# Mutating a nanobody against an FeS cluster biogenesis domain

The target was an FeS cluster biogenesis domain-containing protein from Dehalococcoidia bacterium DG_22.

Target sequence: MVTVTDRATQELRNMLAEASPEEGQTLRLVARAEGGFAVGLDQVRGDDKVVEAGGERVLVIASGLAETLEGAVIDVQETETGPKLTIS

Starting nanobody, numbered sequentially along the chain: QVQLQESGGGLVQAGGSLRLSCAASGSISSYYRLGWYRQAPGKEREFVAAILSDGSTYYADSVKGRFTISRDNAKNTVYLQMNSLKPEDTAVYYCAVSKSGGGLLLYWGQGTQVTVSS

Predicted structure:
Amino acid sequence: MVTVTDRATQELRNMLAEASPEEGQTLRLVARAEGGFAVGLDQVRGDDKVVEAGGERVLVIASGLAETLEGAVIDVQETETGPKLTIS
Amino acid sequence: QVQLQESGGGLVQAGGSLRLSCAASGSISSYYRLGWYRQAPGKEREFVAAILSDGSTYYADSVKGRFTISRDNAKNTVYLQMNSLKPEDTAVYYCAVSKSGGGLLLYWGQGTQVTVSS
């Protein structure tokens, strides 16, 4: 199970609102080549791991990636260049 | 609101080449990250290539040496030159951009289909 902190949930909600999602869309976690993660709008697929907070869908993770993140905690840290997702 | 339009996809035989283009709303010189992702049927959307505002480029290991990302600020266009194409490169290719210095939120378009036949 992947856990998302309250701090990360709020930032994901903020980013989701900024992205102006259509019905059926939420943020998808993707890896970056330079390291770390980003999010982008995508449709939810049937085999996605869906992360909810307060009854709202905030993030989807492809099943393969979710397996590698089992037991991880997704948090956010404010940095000088903006918020950064952390996974521990 | 960011709007992106990919073009240049198509059917090509293995060993062939294609050049994808991405037109963006607004000036591409103002985006922190420009790049490409791809998604094959039944698979995850995966990173392909990126060019950052400082000119640094990054590539997935599976495409290094075969694909080249570039940009033309005068034409407001991002390119992906794909050489030595393999059937494994078959996917929908998405142009992706980020406006912020942190690069956390990506915007991508509707994609262009690339099909590589053996």
């Amino acid at each position: 199970m992947v856990t998302v902190t309250d701090r990360a949930t709020q930032e994901l909600r903020n980013m989701l609102a900024e992205a102006s999602p259509e019905e059926g869309q939420t943020l998808r976690l993707v890896a970056r080549a330079e390291g770390g993660f980003a999010v982008g709008l995508d449709q939810v697929r049937g085999d996605d791991k869906v992360v909810e907070a307060g009854g709202e869908r905030v993030l989807v993770i492809a099943s393969g990636l979710a397996e590698t993140l089992e037991g991880a905690v997704i948090d956010v840290q404010e940095t000088e260049t903006g918020p950064k997702l952390t996974i521990s | 609101q960011v709007q992106l339009q990919e073009s240049g996809g198509g059917l090509v035989q293995a060993g062939g080449s294609l050049r994808l283009s991405c037109a963006a709303s607004g000036s591409i010189s103002s985006y922190y990250r420009l790049g490409w992702y791809r998604q094959a049927p039944g698979k995850e959307r995966e990173f392909v290539a990126a060019i950052l505002s400082d000119g640094s480029t990054y590539y997935a290991d599976s495409v290094k040496g075969r694909f080249t990302i570039s940009r033309d600020n005068a034409k407001n266009t991002v390119y992906l030159q794909m050489n030595s194409l393999k059937p494994e490169d078959t996917a929908v290719y998405y142009c992706a951009v980020s406006k912020s210095g942190g690069g956390l939120l990506l915007y991508w378009g509707q994609g262009t289909q690339v099909t590589v036949s053996s």

All structures and effects on binding came from computer prediction and were not measured, so they are at best informed guesses.

## 1. Binder Leu105 to Pro

This CDR3 mutation was expected to reduce affinity relative to the starting design, the current lead. Leu105 had rested against the target's Met15, Glu18 and Val39, but the mutant could not be placed reliably. Proline is shorter and restricts the backbone, which may have disturbed the neighboring binder residues that paired with target Val39.

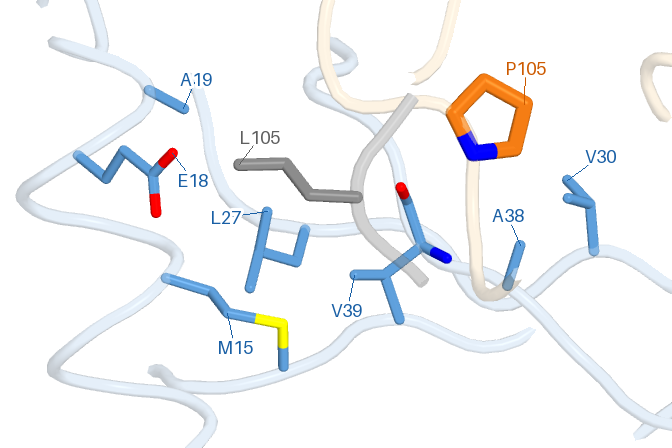
Leu105 to Pro, laid onto the earlier pose near target Met15, Glu18 and Val39, with the old side chain gray, the new one orange and target residues blue. Here and below, any dashes link polar atoms that lie close in one sampled model; the text follows the consensus of the predictions, so the two can differ.

## 2. Binder Leu105 to Phe and Leu106 to Met

The double mutant scored below the current lead and had no dependable binding geometry. Leu106 had touched target Ala38 and hydrogen-bonded to Val39, backbone to backbone. Both replacements were hydrophobic, suggesting that shape also mattered here.

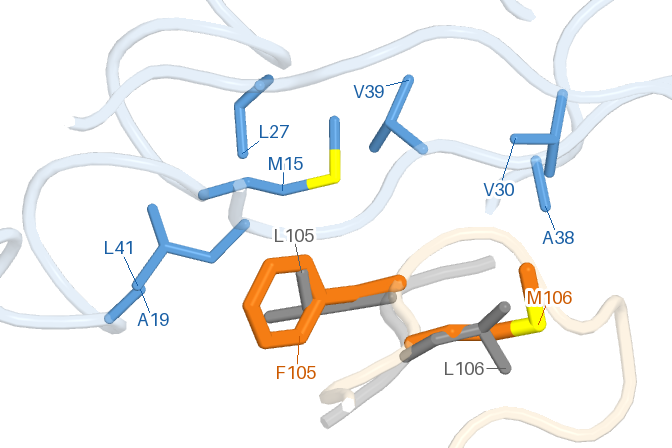
Leu105 to Phe and Leu106 to Met, with target Met15, Ala38 and Val39.

## 3. Binder Leu105 to Lys and Leu106 to Arg

These mutations were computed to be unfavorable, and the placement was again uncertain. They put positive charges where leucines had covered target Met15, Ala38 and Val39. Such nonpolar surface probably offered little compensation for stripping water from charged groups.

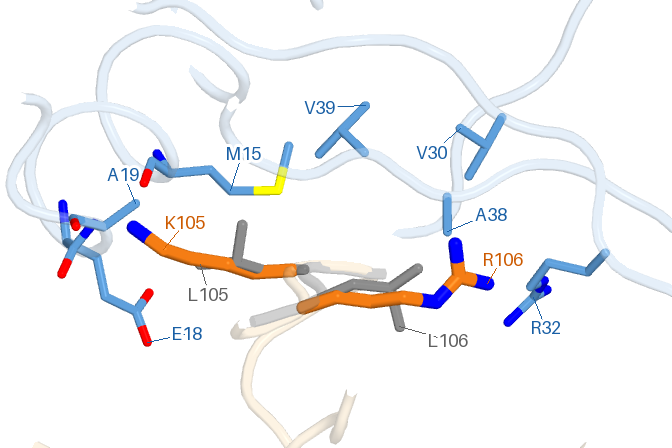
Leu105 to Lys and Leu106 to Arg, laid onto the earlier pose near target Met15, Arg32 and Val39.

## 4. Binder Arg33 to Asp and Tyr58 to Glu

The modelled interface improved greatly, and this mutant became the current lead. In CDR1, Arg33 had formed a salt bridge with target Glu34 but sat near the like-charged target Arg32. Asp33 paired with that arginine instead. In CDR2, Glu58 kept the tyrosine's contact with target Ala33 but lost Glu34. The binder's Phe47 and Gly103 backbone also engaged target Arg32. Replacing repulsion with attraction was a plausible cause, although the mutations were not tested separately.

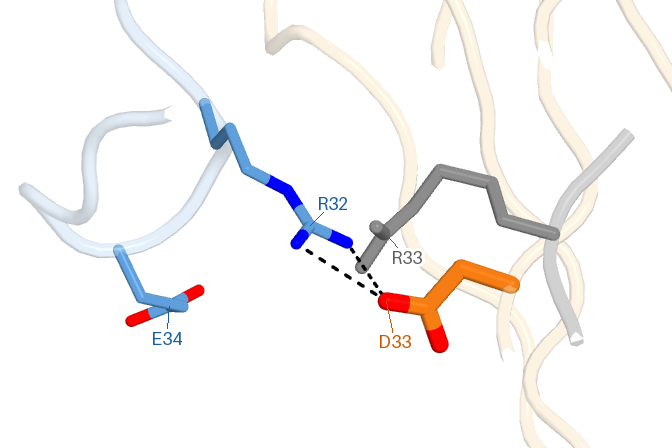
Arg33 to Asp, with target Arg32 and Glu34.

## 5. Binder Gly102 to Ala and Leu105 to Ile

This pair was expected to reduce affinity sharply. Gly102 had made a backbone hydrogen bond with target Thr81, whereas Ala102 only grazed Lys84. Leu105 had reached target Met15, Glu18, Ala19 and Val39, but Ile105 retained only Met15. Isoleucine branches closer to the backbone and may have fitted this surface poorly.

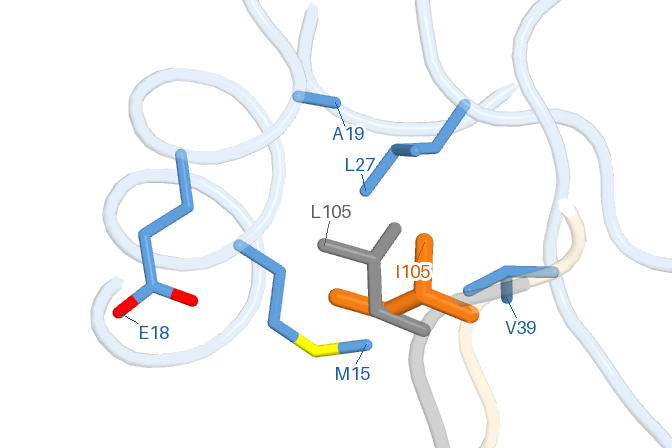
Leu105 to Ile, with target Met15, Glu18, Ala19 and Val39.

## 6. Binder Gly101 to Glu

The mutant scored above the current lead and replaced it. Gly101 in CDR3 had brushed target Thr81 and Gly82, while Glu101 lay at the fringe of Lys84 without forming a salt bridge. Binder Gly102 lost its bond to Thr81, and framework Glu44 traded a salt bridge with target Arg45 for a hydrogen bond to the target's Leu65 backbone. These contacts did not clearly explain the gain.

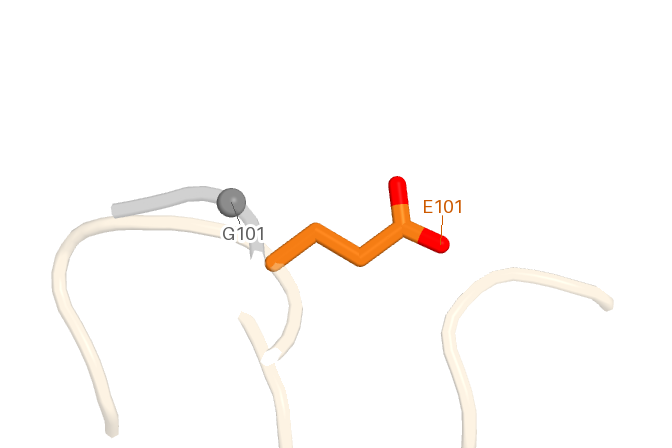
Gly101 to Glu, with the old binder laid onto the new pose and no target residue close enough to draw.

## 7. Binder Gly102 to Ser and Leu104 to Arg

Predicted affinity was essentially unchanged, so the current lead stayed. Ser102 lost the glycine's backbone bond to target Lys84. Arg104 left the leucine's site among target Met15, Pro83, Lys84 and Leu85 and lay against Ala38, keeping its backbone bond to Val39. A new salt bridge from binder Glu58 to target Arg32 may have helped offset the losses.

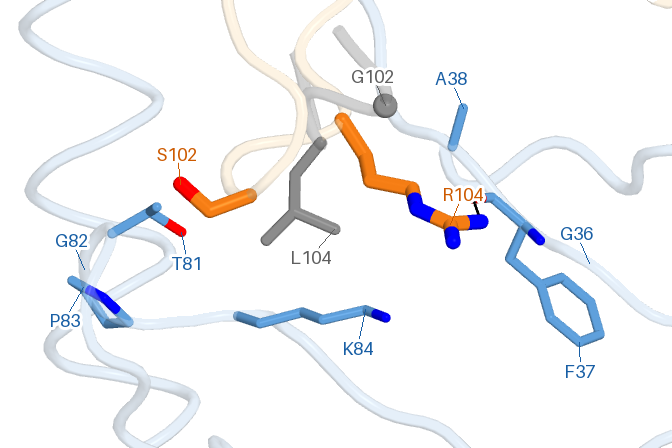
Gly102 to Ser and Leu104 to Arg, with target Ala38, Thr81, Pro83 and Lys84.

## 8. Binder Tyr107 to Asp

The modelled interface deteriorated. Tyr107 in CDR3 had lightly touched target Glu18, whereas Asp107 found no lasting partner. The salt bridge from binder Arg45 to target Asp42 also disappeared. A short acidic side chain was probably a poor neighbor for the glutamate.

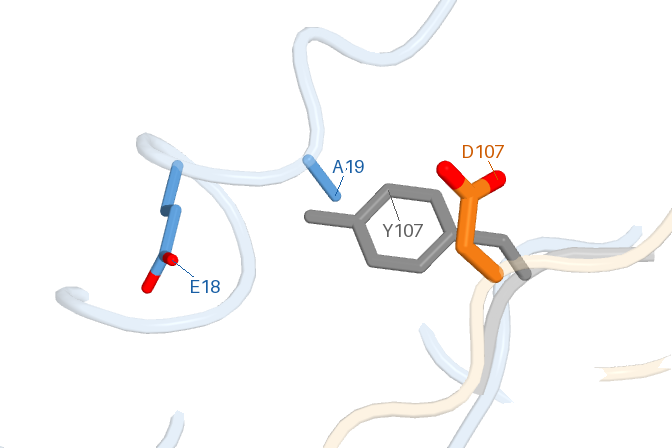
Tyr107 to Asp, with target Glu18 and Ala19.

## 9. Binder Leu52 to Lys, Ser100 to Thr and Gly102 to Ala

The combination was expected to enhance affinity and became the current lead. Lys52 in CDR2 lost the leucine's faint contact with target Glu34, and Thr100 newly grazed target Thr81. Ala102 gave up the backbone bond to Lys84 and settled against the target's Thr81 and Gly82 loop. Both it and binder Glu101 now made backbone hydrogen bonds with Thr81, a plausible source of the gain. Ala102 had also appeared in the unfavorable mutant 5, so its effect could not be separated from its context.

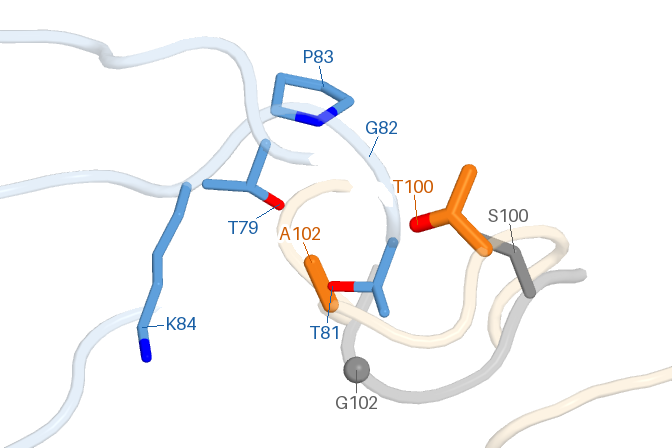
Ser100 to Thr and Gly102 to Ala, with target Thr81, Gly82 and Lys84.

## 10. Binder Leu104 to Met and Tyr107 to Trp

This mutant scored below the current lead. Met104 stayed beside target Met15 and Leu85 but lost the leucine's packing against Ala38, Val39 and Val76. Trp107 leaned on target Glu18 without the tyrosine's hydrogen bond. The backbone bonds to target Thr81 vanished too, suggesting that CDR3 had shifted.

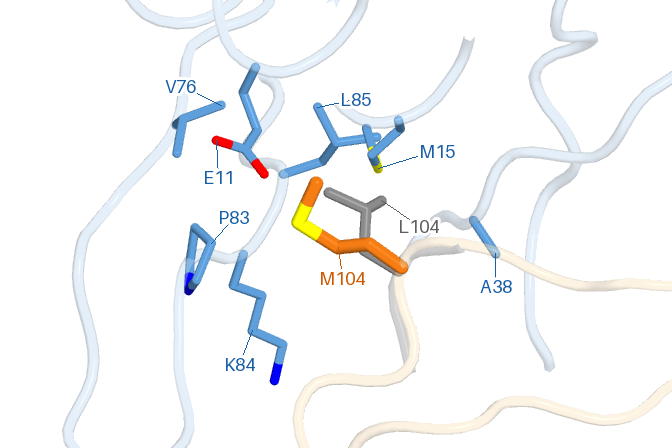
Leu104 to Met, with target Met15, Ala38, Val76 and Leu85.

## 11. Binder Glu101 to Trp, Leu105 to Phe and Leu106 to Ile

These mutations were computed to be strongly unfavorable. Phe105 kept target Met15 and exchanged Glu18 for Ala19, Leu27 and Val39, while Ile106 preserved the leucine's contacts. Trp101 still touched target Thr81, but both it and binder Ala102 lost their backbone bonds there. The extra hydrophobic contact apparently did not make up for that loss.

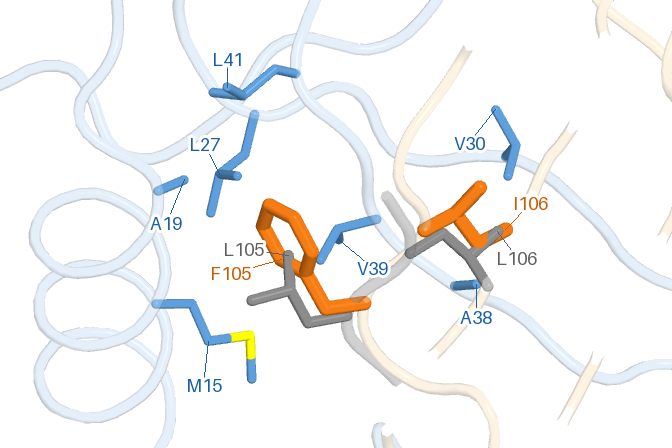
Leu105 to Phe and Leu106 to Ile, with target Met15, Leu27, Ala38 and Val39.

## 12. Binder Leu105 to Asp

Predicted affinity fell steeply, and no trustworthy pose emerged. Leu105 had lain against Met15 and Glu18 on the target's helix. Aspartate would remove that nonpolar cover and bring a negative charge near the glutamate, and both effects probably hurt.

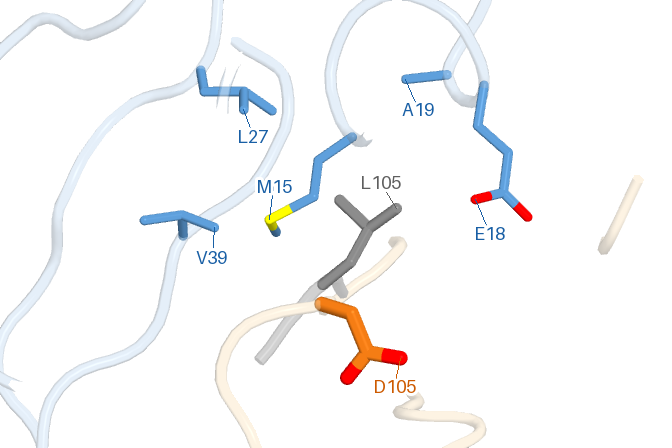
Leu105 to Asp, with target Met15, Glu18 and Val39.

## 13. Binder Glu101 to Ser and Gly103 to Phe

The pair was expected to reduce affinity. Ser101 only skimmed target Thr81, and neither it nor binder Ala102 kept a backbone bond there. Phe103 abandoned the glycine's backbone bond to target Arg32 and lay against Glu11, Met15 and Pro83 through Leu85. Binder Leu104 lost Met15, so the new ring seemed to compete with it for space.

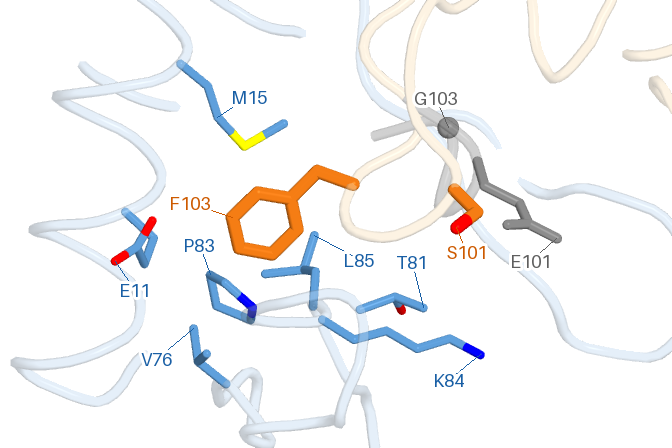
Glu101 to Ser and Gly103 to Phe, with the old binder laid onto the new pose near target Met15, Thr81 and Leu85.

## 14. Binder Gly103 to Glu, Leu104 to Met and Leu106 to Arg

The triple mutant scored far below the current lead and could not be positioned with confidence. The original residues had bonded to target Arg32 and Val39 and covered the patch around Met15 and Ala38. Adding charges to this snug stretch may have been disruptive, but no single mutation could be blamed.

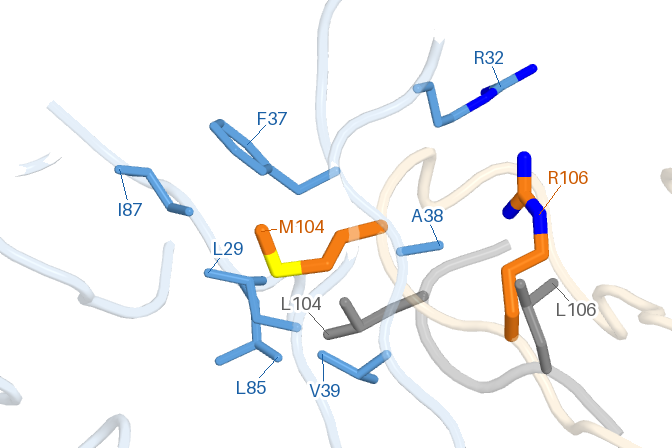
Leu104 to Met and Leu106 to Arg, with target Arg32, Ala38, Val39 and Leu85.

## 15. Binder Asp33 to Ser, Ala102 to Gly and Gly103 to Ser

The modelled interface deteriorated markedly. Neither serine held a steady contact, so target Arg32 lost both its salt bridge with Asp33 and its hydrogen bond with Gly103. Gly102 merely brushed the target's Thr81 loop, and the backbone bonds there disappeared. Loosening both sites at once probably explained the large drop.

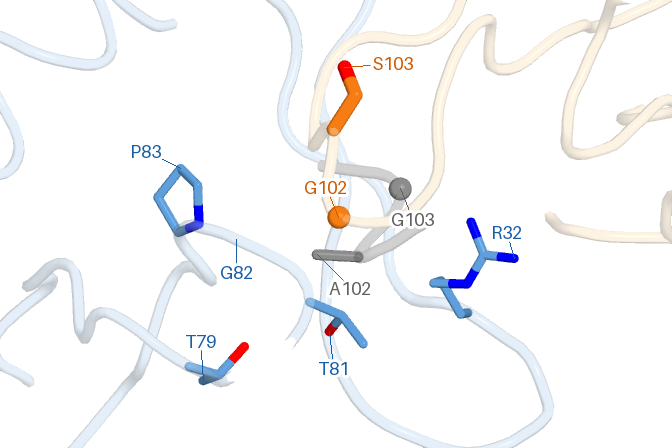
Ala102 to Gly and Gly103 to Ser, with target Arg32, Thr81 and Gly82.

## 16. Binder Glu101 to Asp, Leu104 to Met and Tyr107 to Met

Together these were expected to reduce affinity substantially. Asp101 kept the charge and still touched target Thr81, yet the backbone bonds to that residue were lost. Met104 reached target Glu11 but lost packing against Ala38, Val39 and Val76. Met107 only grazed target Ala19, with no hydroxyl to bond to Glu18. Even the conservative substitutions did not preserve the contacts in this combination.

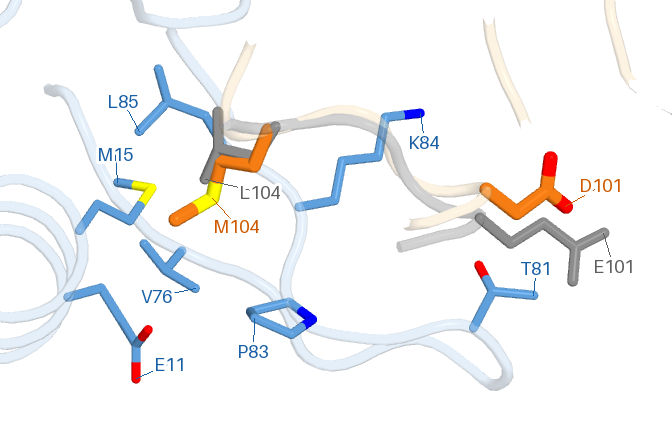
Glu101 to Asp and Leu104 to Met, with target Glu11, Met15, Val76 and Thr81.

## 17. Binder Asp33 to Gly and Tyr107 to Arg

The mutant was computed to be highly unfavorable. Gly33 could not replace the salt bridge to target Arg32. Arg107 lost the tyrosine's hydrogen bond and only skirted target Glu18 and Ala19, while binder Leu105 also lost Glu18. An opposite charge nearby did not guarantee a salt bridge.

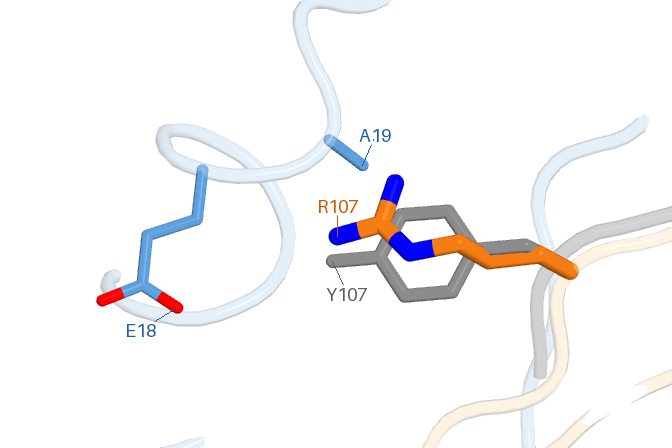
Tyr107 to Arg, with target Glu18 and Ala19.

## 18. Binder Glu58 to Tyr, Leu104 to Asn and Tyr107 to Asn

This combination scored well below the current lead, a large drop. Tyr58 rested against target Glu34, removing a like-charge pairing. Asn104 added hydrogen bonds to the target's Pro83 and Leu85 backbone but made less nonpolar contact than leucine. Asn107 did not hold target Glu18, and the binder's backbone bonds to Thr81 were lost. The new polar contacts seemed insufficient compensation.

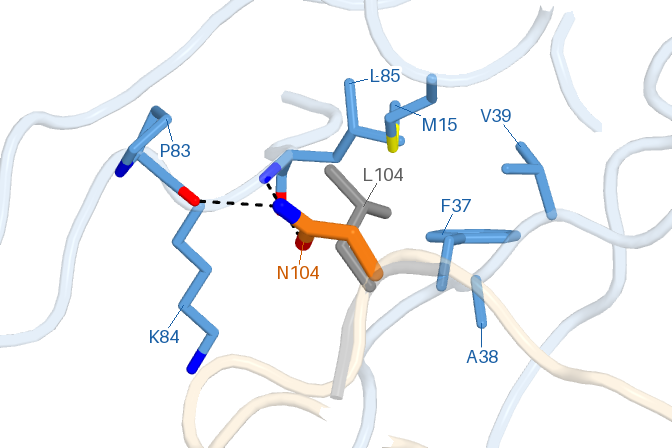
Leu104 to Asn, with target Met15, Val39, Pro83 and Leu85.

## 19. Binder Tyr32 to Pro and Leu34 to Met

The modelled interface improved, making this mutant the current lead. Neither CDR1 position touched the target steadily, before or after. Elsewhere, salt bridges formed from binder Glu58 to target Arg32 and from binder Lys99 to target Glu18, while binder Leu104 lost target Val76. The effect was presumably indirect, perhaps through the shape of the binder's loops.

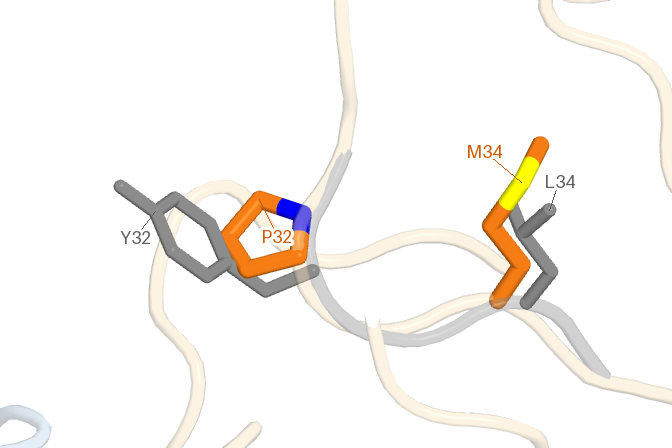
Tyr32 to Pro and Leu34 to Met, with no target residue close enough to draw.

## The final design and what the target favored

The best design was mutant 19, which carried forward the mutations of mutants 4, 6 and 9. It scored far above the starting nanobody and had a confidently predicted interface.

Final sequence: QVQLQESGGGLVQAGGSLRLSCAASGSISSYPDMGWYRQAPGKEREFVAAIKSDGSTEYADSVKGRFTISRDNAKNTVYLQMNSLKPEDTAVYYCAVSKTEAGLLLYWGQGTQVTVSS

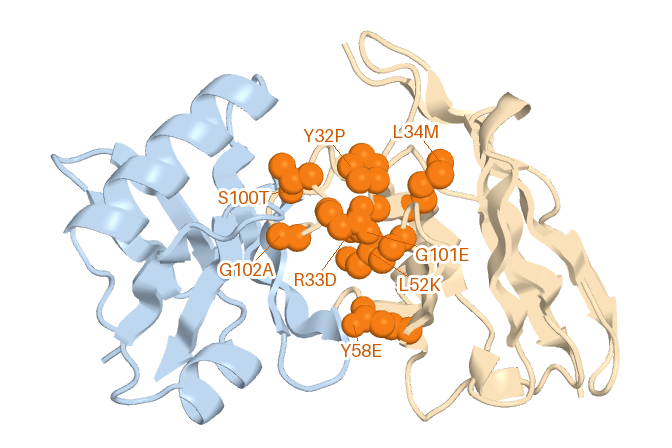
The whole final complex, with the target pale blue, the binder pale orange and side chains that differ from the start as orange spheres.

The predictions favored acidic partners for target Arg32, supplied by binder Asp33 and Glu58, with Phe47 alongside and a backbone bond from Gly103. Every mutant that removed Asp33 or enlarged Gly103 scored lower, although each carried other mutations.

In CDR3, they favored leucines at 104, 105 and 106 against target Met15, Ala38 and Leu85, with the 104 and 106 backbones bonded to Val39. Position 105 accepted none of the substitutions tried, while 104 tolerated arginine in one double mutant. Glu101 and the small Ala102 held the target's Thr81 loop, and Tyr107 and Lys99 provided a hydrogen bond and a salt bridge to target Glu18. Framework Tyr37 and Trp108 added aromatic cover for target Val30.

The predictions argued against proline or aspartate at binder position 105, acid at 107, and extra bulk or polar contacts gained at the expense of the backbone bonds to target Thr81.